Single and Paired Mutations in a Two-Helix Minibinder Against a Bacillales NUDIX Protein

The target is a NUDIX domain-containing protein from Bacillales, and the binder is a 77-residue minibinder.

Target sequence: MNKTIYVDWGGHNIKLTWLPSFFITDSQKVTSVHGYCFHEGKILLSYIKDRGYNFPGGHVEKGETPEQAFIREALEEGYVTGEICYLGAIEVSHEENPHFDPDGKYPVIGYQAFYRMDVTECRPFLREYEASTRIWVEPKEIPYVMDDHELALSVLKEALKKTDPLKSATVAKKSF

Starting binder, the first template: NDLEEFLEVLEEDLEELKKIKEKYEEVLEEAKKKGIGNLSKEDKDKVIFYSQKLKLQVKIIIQDTEEFIKMIEYKKQ

Computed backbone of the complex, before any changes:
């Protein structure tokens, strides 16, 4: 059974469901993209004023696929590029939100798509966009940095399952 | 500008450190009253949790400072 929670976003009761590996048939319902950029066993967080440290992510822009949006956000917010894979989606349901605006920018049911990036290039952090700095944390450190909803741990668990076999060989080599 | 943005990041990092320190002091004071040999598993887990939060916050401050130094060094070229 997929995990479901309710969150209060601006006084609105929003239903969130984590759907690992869920195939989104209508990409226009993907409202935002987010992901875990791995480099040398650590995960990228970017600092944005008034939002704090968070994973790279943002809205899908007109003319972009979700994958293109995540690649762009990782470059803009983290100055990283690499190979991505899809993890799944958080379904965002307003079906039980009495204040939902059907003429607003969000669909009644939308998706936040999640990716893993295995970083191949880490560029100088030039601060050309919204993020003021970046940090690299171990996966186990995430719960101590971010006070996020409980689905976030489920998404992180899925990201960790995608570990590259070459990284596993490297870890075994270092163990002595 | 870059200096103003870094000072804002540092201020947020230090404010978070202050919050963590205050909570850590509360947890350590309660543990001290009970004595280390009398701590429950829940008590020990709480001490470890805030110890880890403090350690990580220091690591964040170090990394943010290092990124700023790298940016200054990059622009000097």
């Amino acid at each position: 059974m997929n995990k479901t929670i309710y969150v209060d976003w601006g006084g609105h009761n929003i239903k969130l469901t984590w759907l690992p590996s869920f195939f989104i048939t209508d990409s226009q319902k993907v409202t935002s993209v987010h992901g875990y950029c791995f480099h040398e066993g650590k995960i990228l967080l970017s600092y944005i004023k008034d939002r704090g440290y968070n994973f790279p992510g943002g809205h899908v822009e007109k003319g972009e696929t979700p994958e293109q949006a995540f690649i762009r956000e990782a470059l803009e917010e983290g100055y990283v590029t690499g190979e991505i894979c899809y993890l799944g989606a958080i379904e965002v349901s307003h079906e039980e939100n009495p204040h939902f605006d059907p003429d607003g920018k969000y669909p009644v049911i939308g998706y936040q798509a999640f990716y893993r990036m295995d970083v191949t290039e880490c560029r100088p952090f030039l601060r050309e966009y919204e993020a003021s700095t970046r940090i690299w944390v171990e996966p186990k450190e995430i719960p101590y940095v971010m006070d996020d909803h409980e689905l976030a741990l489920s998404v992180l668990k899925e990201a960790l399952k995608k570990t590259d076999p070459l990284k596993s060989a490297t870890v075994a080599k270092k163990s002595f | 500008n870059d200096l103003e943005e870094f000072l804002e990041v540092l201020e947020e990092d230090l404010e978070e450190l202050k919050k963590i320190k205050e909570k850590y002091e509360e947890v350590l004071e309660e543990a001290k009253k009970k004595g280390i040999g009398n701590l429950s598993k829940e008590d020990k887990d709480k001490v470890i949790f805030y110890s880890q939060k403090l350690k990580l916050q220091v690591k964040i401050i170090i990394q943010d400072t290092e990124e700023f130094i790298k940016m200054i060094e990059y622009k000097k070229q």

Every structure, contact and change in binding described here was computed by a model; none of it was measured in an experiment.

The first variant carried E67K, on the binder's second helix. It brought no clear predicted change, so the template stayed as it was. E67 had packed against the target's R134 and formed a salt bridge with it. K67 could not keep that bridge, since both side chains are positive, but it hydrogen-bonded to target T133 and to the backbone of R134. These new polar contacts may have made up for the lost charge pair.

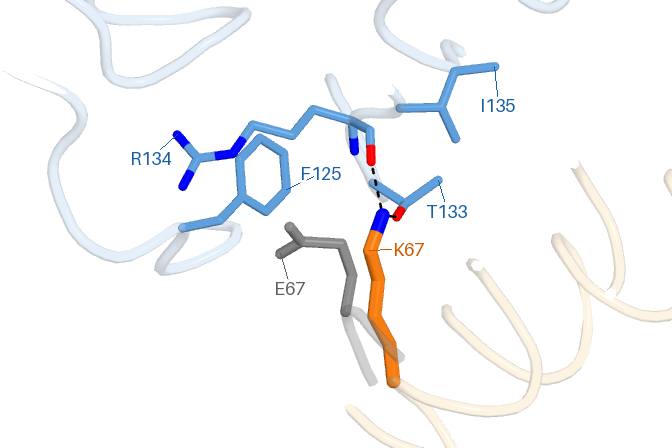
Close-up of E67K, with the old side chain in gray, the new one in orange and target residues F125, T133, R134 and I135 in blue. Here and below, any dashes link polar atoms that lie close in one sampled model; the text goes by what most predictions agree on, which may be fewer bonds.

The next variant combined D13Y on helix 1 with K53D on helix 2. The result was a predicted loss, and the template was kept. D13 had hydrogen-bonded to target Y53, while Y13 found no lasting partner. K53 had packed against target Y144, and the shorter D53 hardly reached it. Binder V9 also lost its contact with target Y47. Either mutation could be responsible, because they were tested only together.

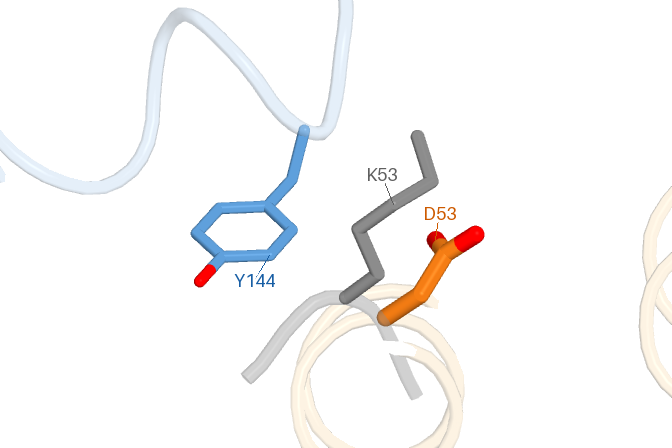
Close-up of K53D beside target residue Y144.

E67L returned to position 67 with a greasy side chain. It gave a predicted loss, and the template did not change. The salt bridge to target R134 disappeared, and L67 made only slight contact with target R127 and T133. Elsewhere, the binder's D13 and D64 lost hydrogen bonds to target Y53 and T133. Leucine can neither pair with a charge nor hydrogen-bond through its side chain, which probably explains why it fared worse here than lysine had.

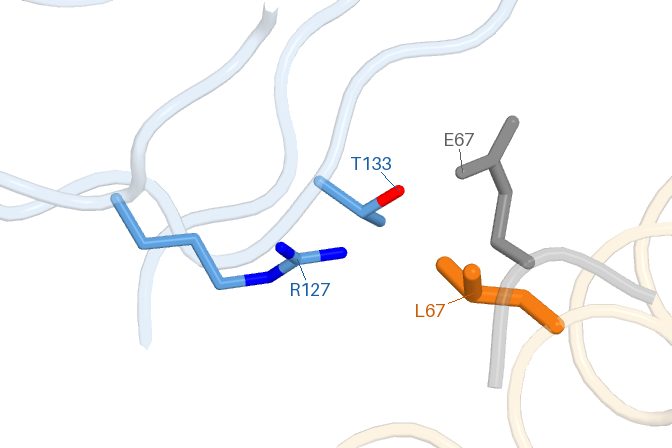
Close-up of E67L near target residues R127 and T133, with the old binder laid onto the new pose.

D2M changed a residue near the start of helix 1. There was no clear predicted change, and the template remained in place. D2 had only grazed target R127, and M2 held no steady contact at all. Farther along the helix, E12 gained a hydrogen bond to target Y47 as V9 lost its packing on the same residue. With so little contact at position 2 to begin with, a small effect is unsurprising.

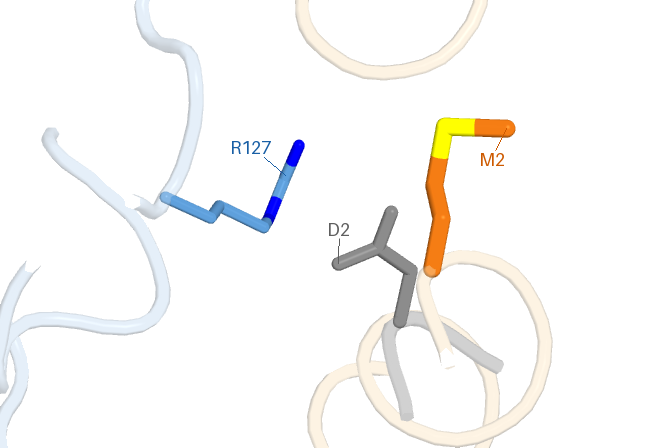
Close-up of D2M near target residue R127.

I60D placed an acid in the middle of helix 2's contact surface. This was a predicted loss, so I60 stayed in the template. I60 had packed against target Y53, I135 and V145. D60 hydrogen-bonded to Y53 and still touched I135, but it lost V145, and binder V9 and E12 lost packing on helix 1. A likely reason is that a charged group is poorly suited to a spot lined by I135 and V145.

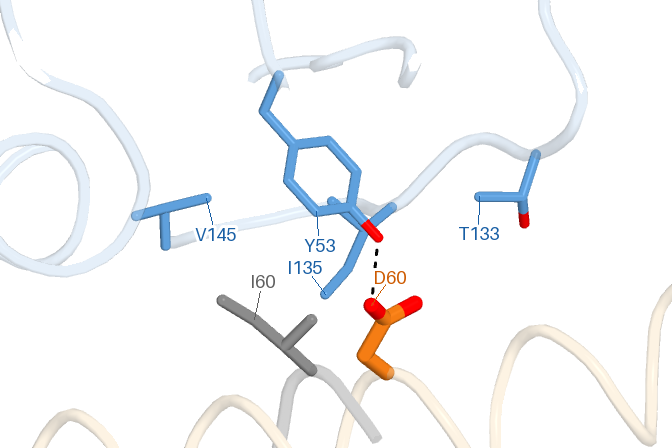
Close-up of I60D among target residues Y53, T133, I135 and V145.

K53E and E67L, both on helix 2, were then tried together. The outcome was a large predicted loss, and the template carried on unchanged. The model could not place this binder with confidence, so there are no new contacts to interpret. What was at stake was K53's packing on target Y144 and E67's salt bridge with target R134. E67L alone had already given a loss, but the share due to K53E cannot be separated out.

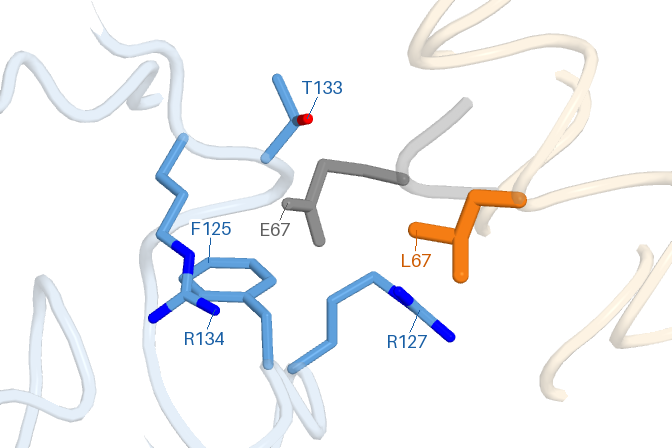
Close-up of E67L near target residues F125, R127, T133 and R134.

Y74F removed a single hydroxyl near the end of helix 2. Predicted binding was about the same, and Y74 was retained. The tyrosine had packed on target P124 and L126; the phenylalanine kept P124 but not L126. Both side chains are aromatic and similar in size, which may be why the swap mattered so little.

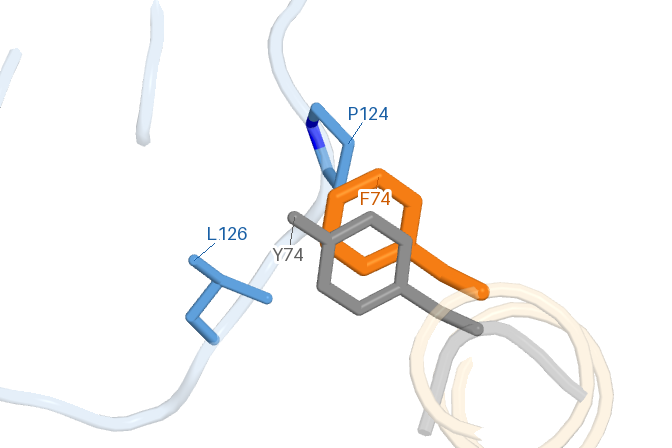
Close-up of Y74F near target residues P124 and L126.

Another pair, F49L and D64Y, altered two positions on helix 2. Together they made no clear predicted difference, and neither was carried forward. L49 still packed on target Y144. Y64 still packed on target T133 but gave up D64's hydrogen bonds to target Y53 and T133. Binder M71 picked up packing on target L126, while V9, E12 and D13 each lost a contact. Gains and losses may have offset one another, though the pair does not show what each mutation did.

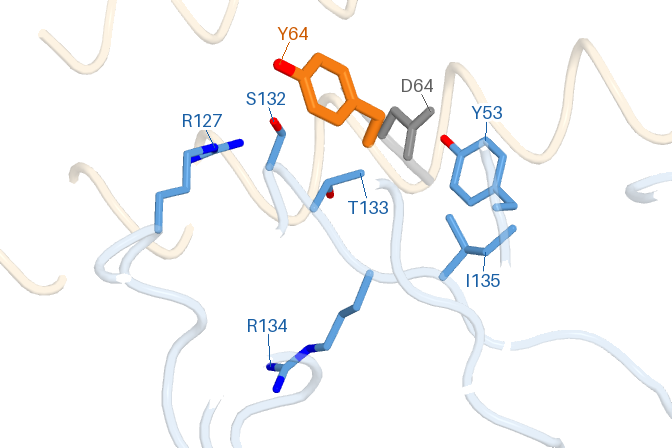
Close-up of D64Y among target residues Y53, R127, S132, T133, R134 and I135.

E25I on helix 1 and Q52Y on helix 2 came next as a pair. Again there was no clear predicted change, and the template stood. Position 25 had no steady target contact before or after. Both Q52 and Y52 packed on target Y144, so the added aromatic ring brought no evident benefit. On helix 1, E8 lost its salt bridge with target K49, and V9 lost its packing on target Y47 and T133.

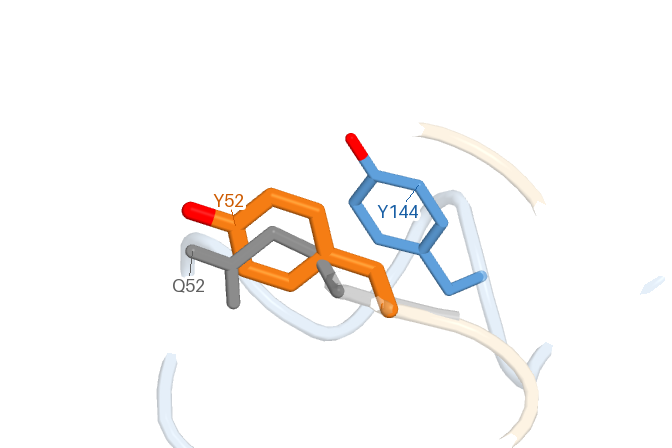
Close-up of Q52Y beside target residue Y144.

L56S replaced a greasy helix 2 residue with a small polar one. Predicted binding stayed roughly level, and L56 was kept. The leucine had packed on target E141, Y144 and V145, whereas S56 only skimmed Y144 and V145. A loss might have been expected from so much missing contact, and the listed contacts do not explain why none appeared.

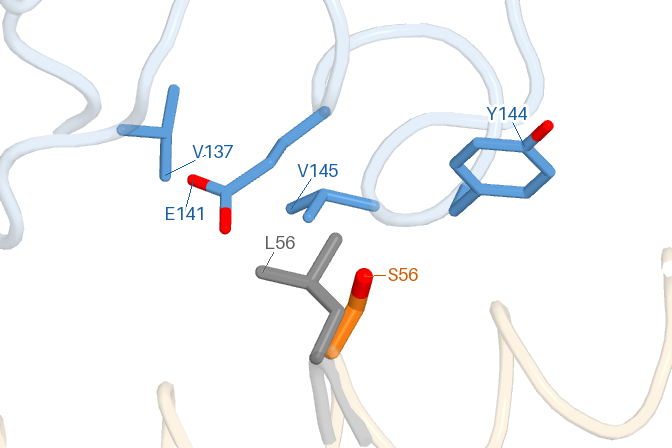
Close-up of L56S near target residues V137, E141, Y144 and V145.

I60M exchanged one greasy side chain for another at the position where aspartate had been tried. It produced no clear predicted change, so the template kept I60. M60 packed on the same three target residues as before: Y53, I135 and V145. Preserving the nonpolar character of this site probably accounts for the difference from I60D.

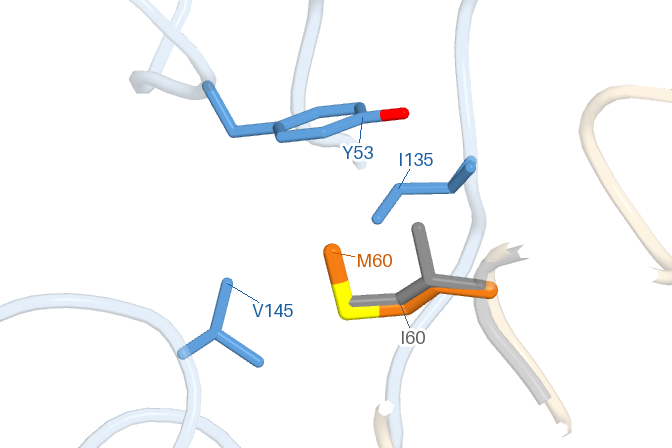
Close-up of I60M among target residues Y53, I135 and V145.

V9L lengthened a nonpolar side chain on helix 1. This was a predicted gain, and L9 entered the template. Both residues packed on target Y47 and T133, but with L9 in place the neighboring E12 also hydrogen-bonded to Y47. Leucine's larger greasy surface may fill this site better than valine's.

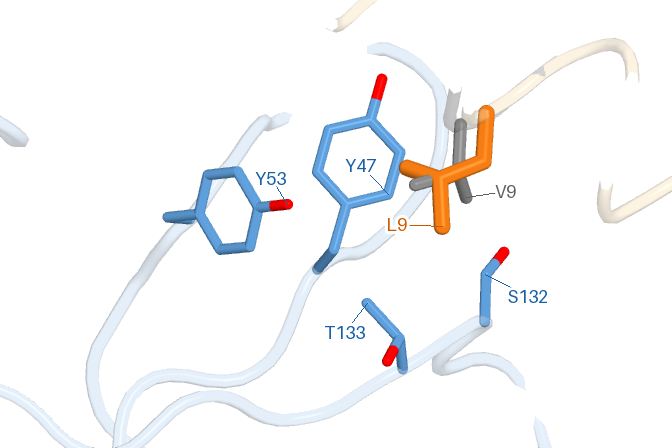
Close-up of V9L among target residues Y47, Y53, S132 and T133.

L9R, at the newly changed position, was paired with F49Y on helix 2. The pair gave a predicted loss, so the template kept L9 and F49. R9 still packed on target Y47 and T133 and even added a hydrogen bond to target Y53, while Y49 packed on target Y144 as F49 had. The hydrogen bond between binder E12 and target Y47 was lost. A charge at position 9 may be costly, but the pairing leaves that unproven.

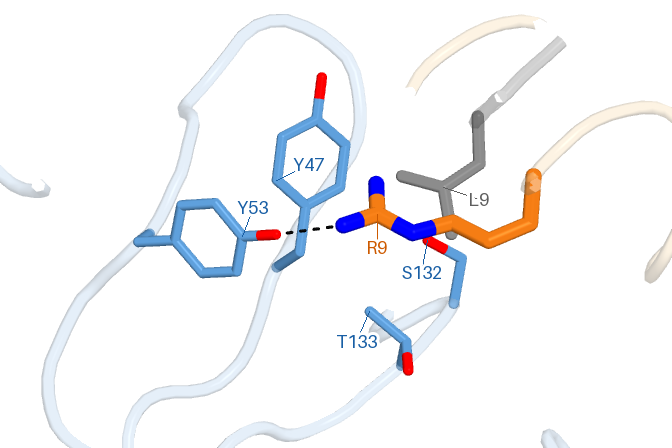
Close-up of L9R among target residues Y47, Y53, S132 and T133.

L56M revisited the position where serine had been tried. It gave a predicted gain, and M56 joined L9 in the template. M56 packed on the same target residues as L56, namely E141, Y144 and V145, while binder K53 lost a hydrogen bond to the backbone of Y144. The contact list therefore shows no added contact to account for the gain; methionine's longer, flexible side chain may simply fit better.

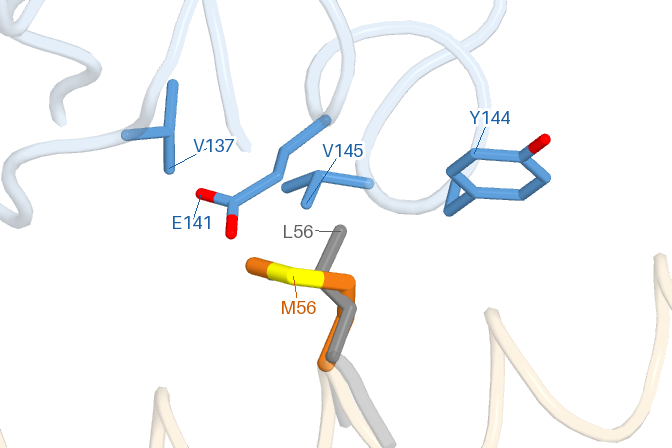
Close-up of L56M near target residues V137, E141, Y144 and V145.

E67D shortened the acid at position 67 while keeping its charge. There was no clear predicted change, and E67 remained in the template. D67 held the salt bridge with target R134 but lost the packing against it. Keeping the negative charge was probably what mattered most in this swap.

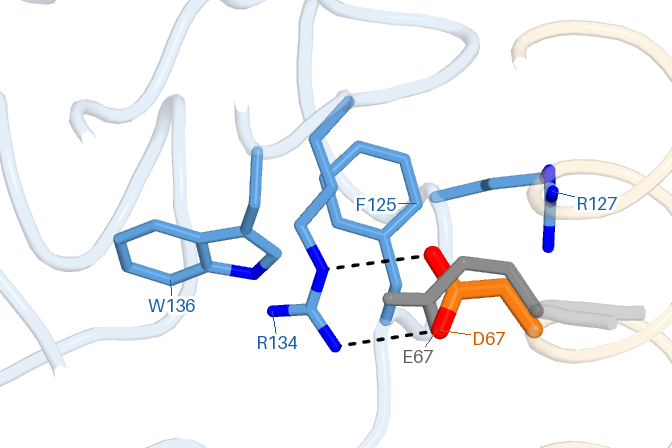
Close-up of E67D near target residues F125, R127, R134 and W136.

K59R swapped one positive side chain for another on helix 2. Predicted binding was much the same, and K59 was retained. R59 kept the salt bridge with target E141 but also came close to target K42, which carries the same charge. That mild repulsion may have cancelled any advantage of arginine.

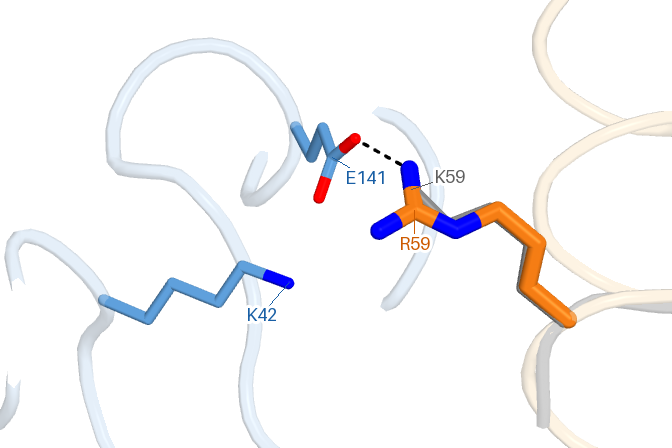
Close-up of K59R near target residues K42 and E141.

D64S and M71E were introduced together on helix 2. The pair gave a predicted gain, and both entered the template. S64 kept the packing on target T133 but not D64's hydrogen bond to it. M71 had packed on target L126; E71 instead packed on target R127 and formed a salt bridge with it. That new pairing of opposite charges is a plausible source of the gain, though the contribution of D64S is unknown.

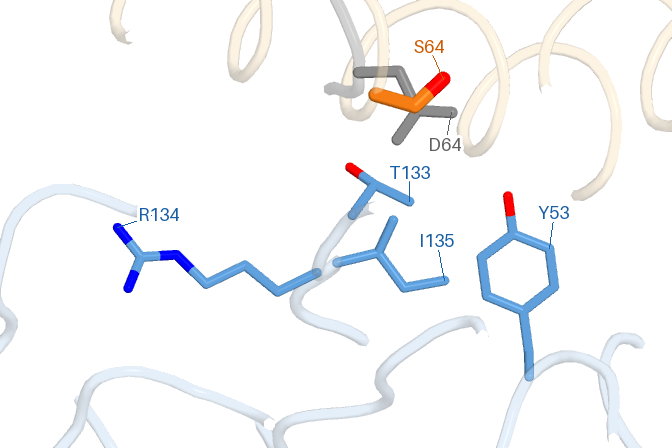
Close-up of D64S among target residues Y53, T133, R134 and I135.

K70V changed a helix 2 residue that had no steady target contact. It left predicted binding about where it was, and K70 was kept. V70 only brushed target P124. Elsewhere, binder E12 formed a salt bridge with target K49, and E71 added packing on target L126, yet these extras brought no clear benefit.

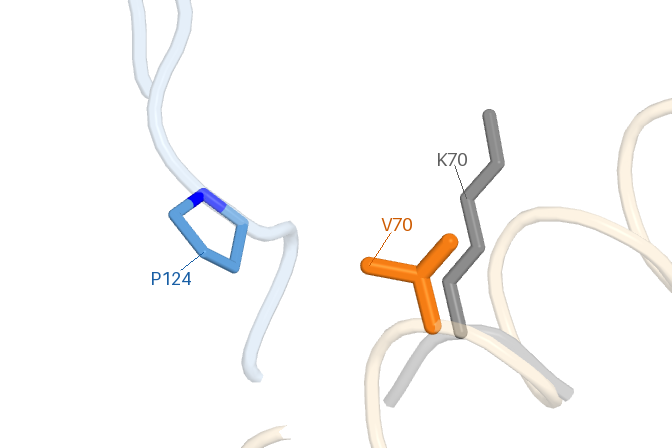
Close-up of K70V near target residue P124.

The best design overall was therefore the template carrying V9L, L56M, D64S and M71E, with a large predicted gain over the starting binder.

Final binder: NDLEEFLELLEEDLEELKKIKEKYEEVLEEAKKKGIGNLSKEDKDKVIFYSQKLKMQVKIIIQSTEEFIKEIEYKKQ

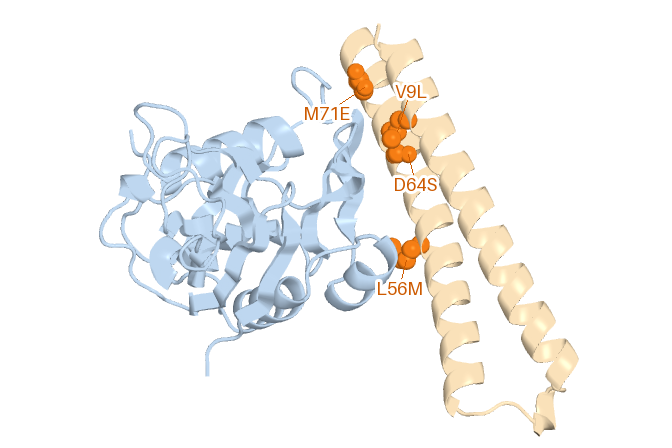
The whole final complex, with the target in pale blue, the binder in pale orange and the side chains that differ from the start as orange spheres.

For this target, the predictions favor a binder whose two helices combine a greasy center with well-placed charges. On helix 1, position 9 favors a leucine against target Y47 and T133; arginine there came with a loss, though alongside another mutation. On helix 2, position 60 wants a nonpolar side chain facing target Y53, I135 and V145: isoleucine and methionine did equally well, and aspartate did not. Position 56 favors methionine, although serine cost little, so contact there seems helpful rather than essential.

Around this center, charge matters. Position 67, beside target R134, accepted glutamate, aspartate and even lysine, but not leucine, so it needs a polar or charged group. Glutamate at 71 can pair with target R127, and a positive side chain at 59 can pair with target E141. Position 53, near target Y144, is best left as lysine, since both variants with an acid there lost predicted binding, though never with that mutation alone. The main things to avoid are a charge at position 60 and a greasy side chain at position 67.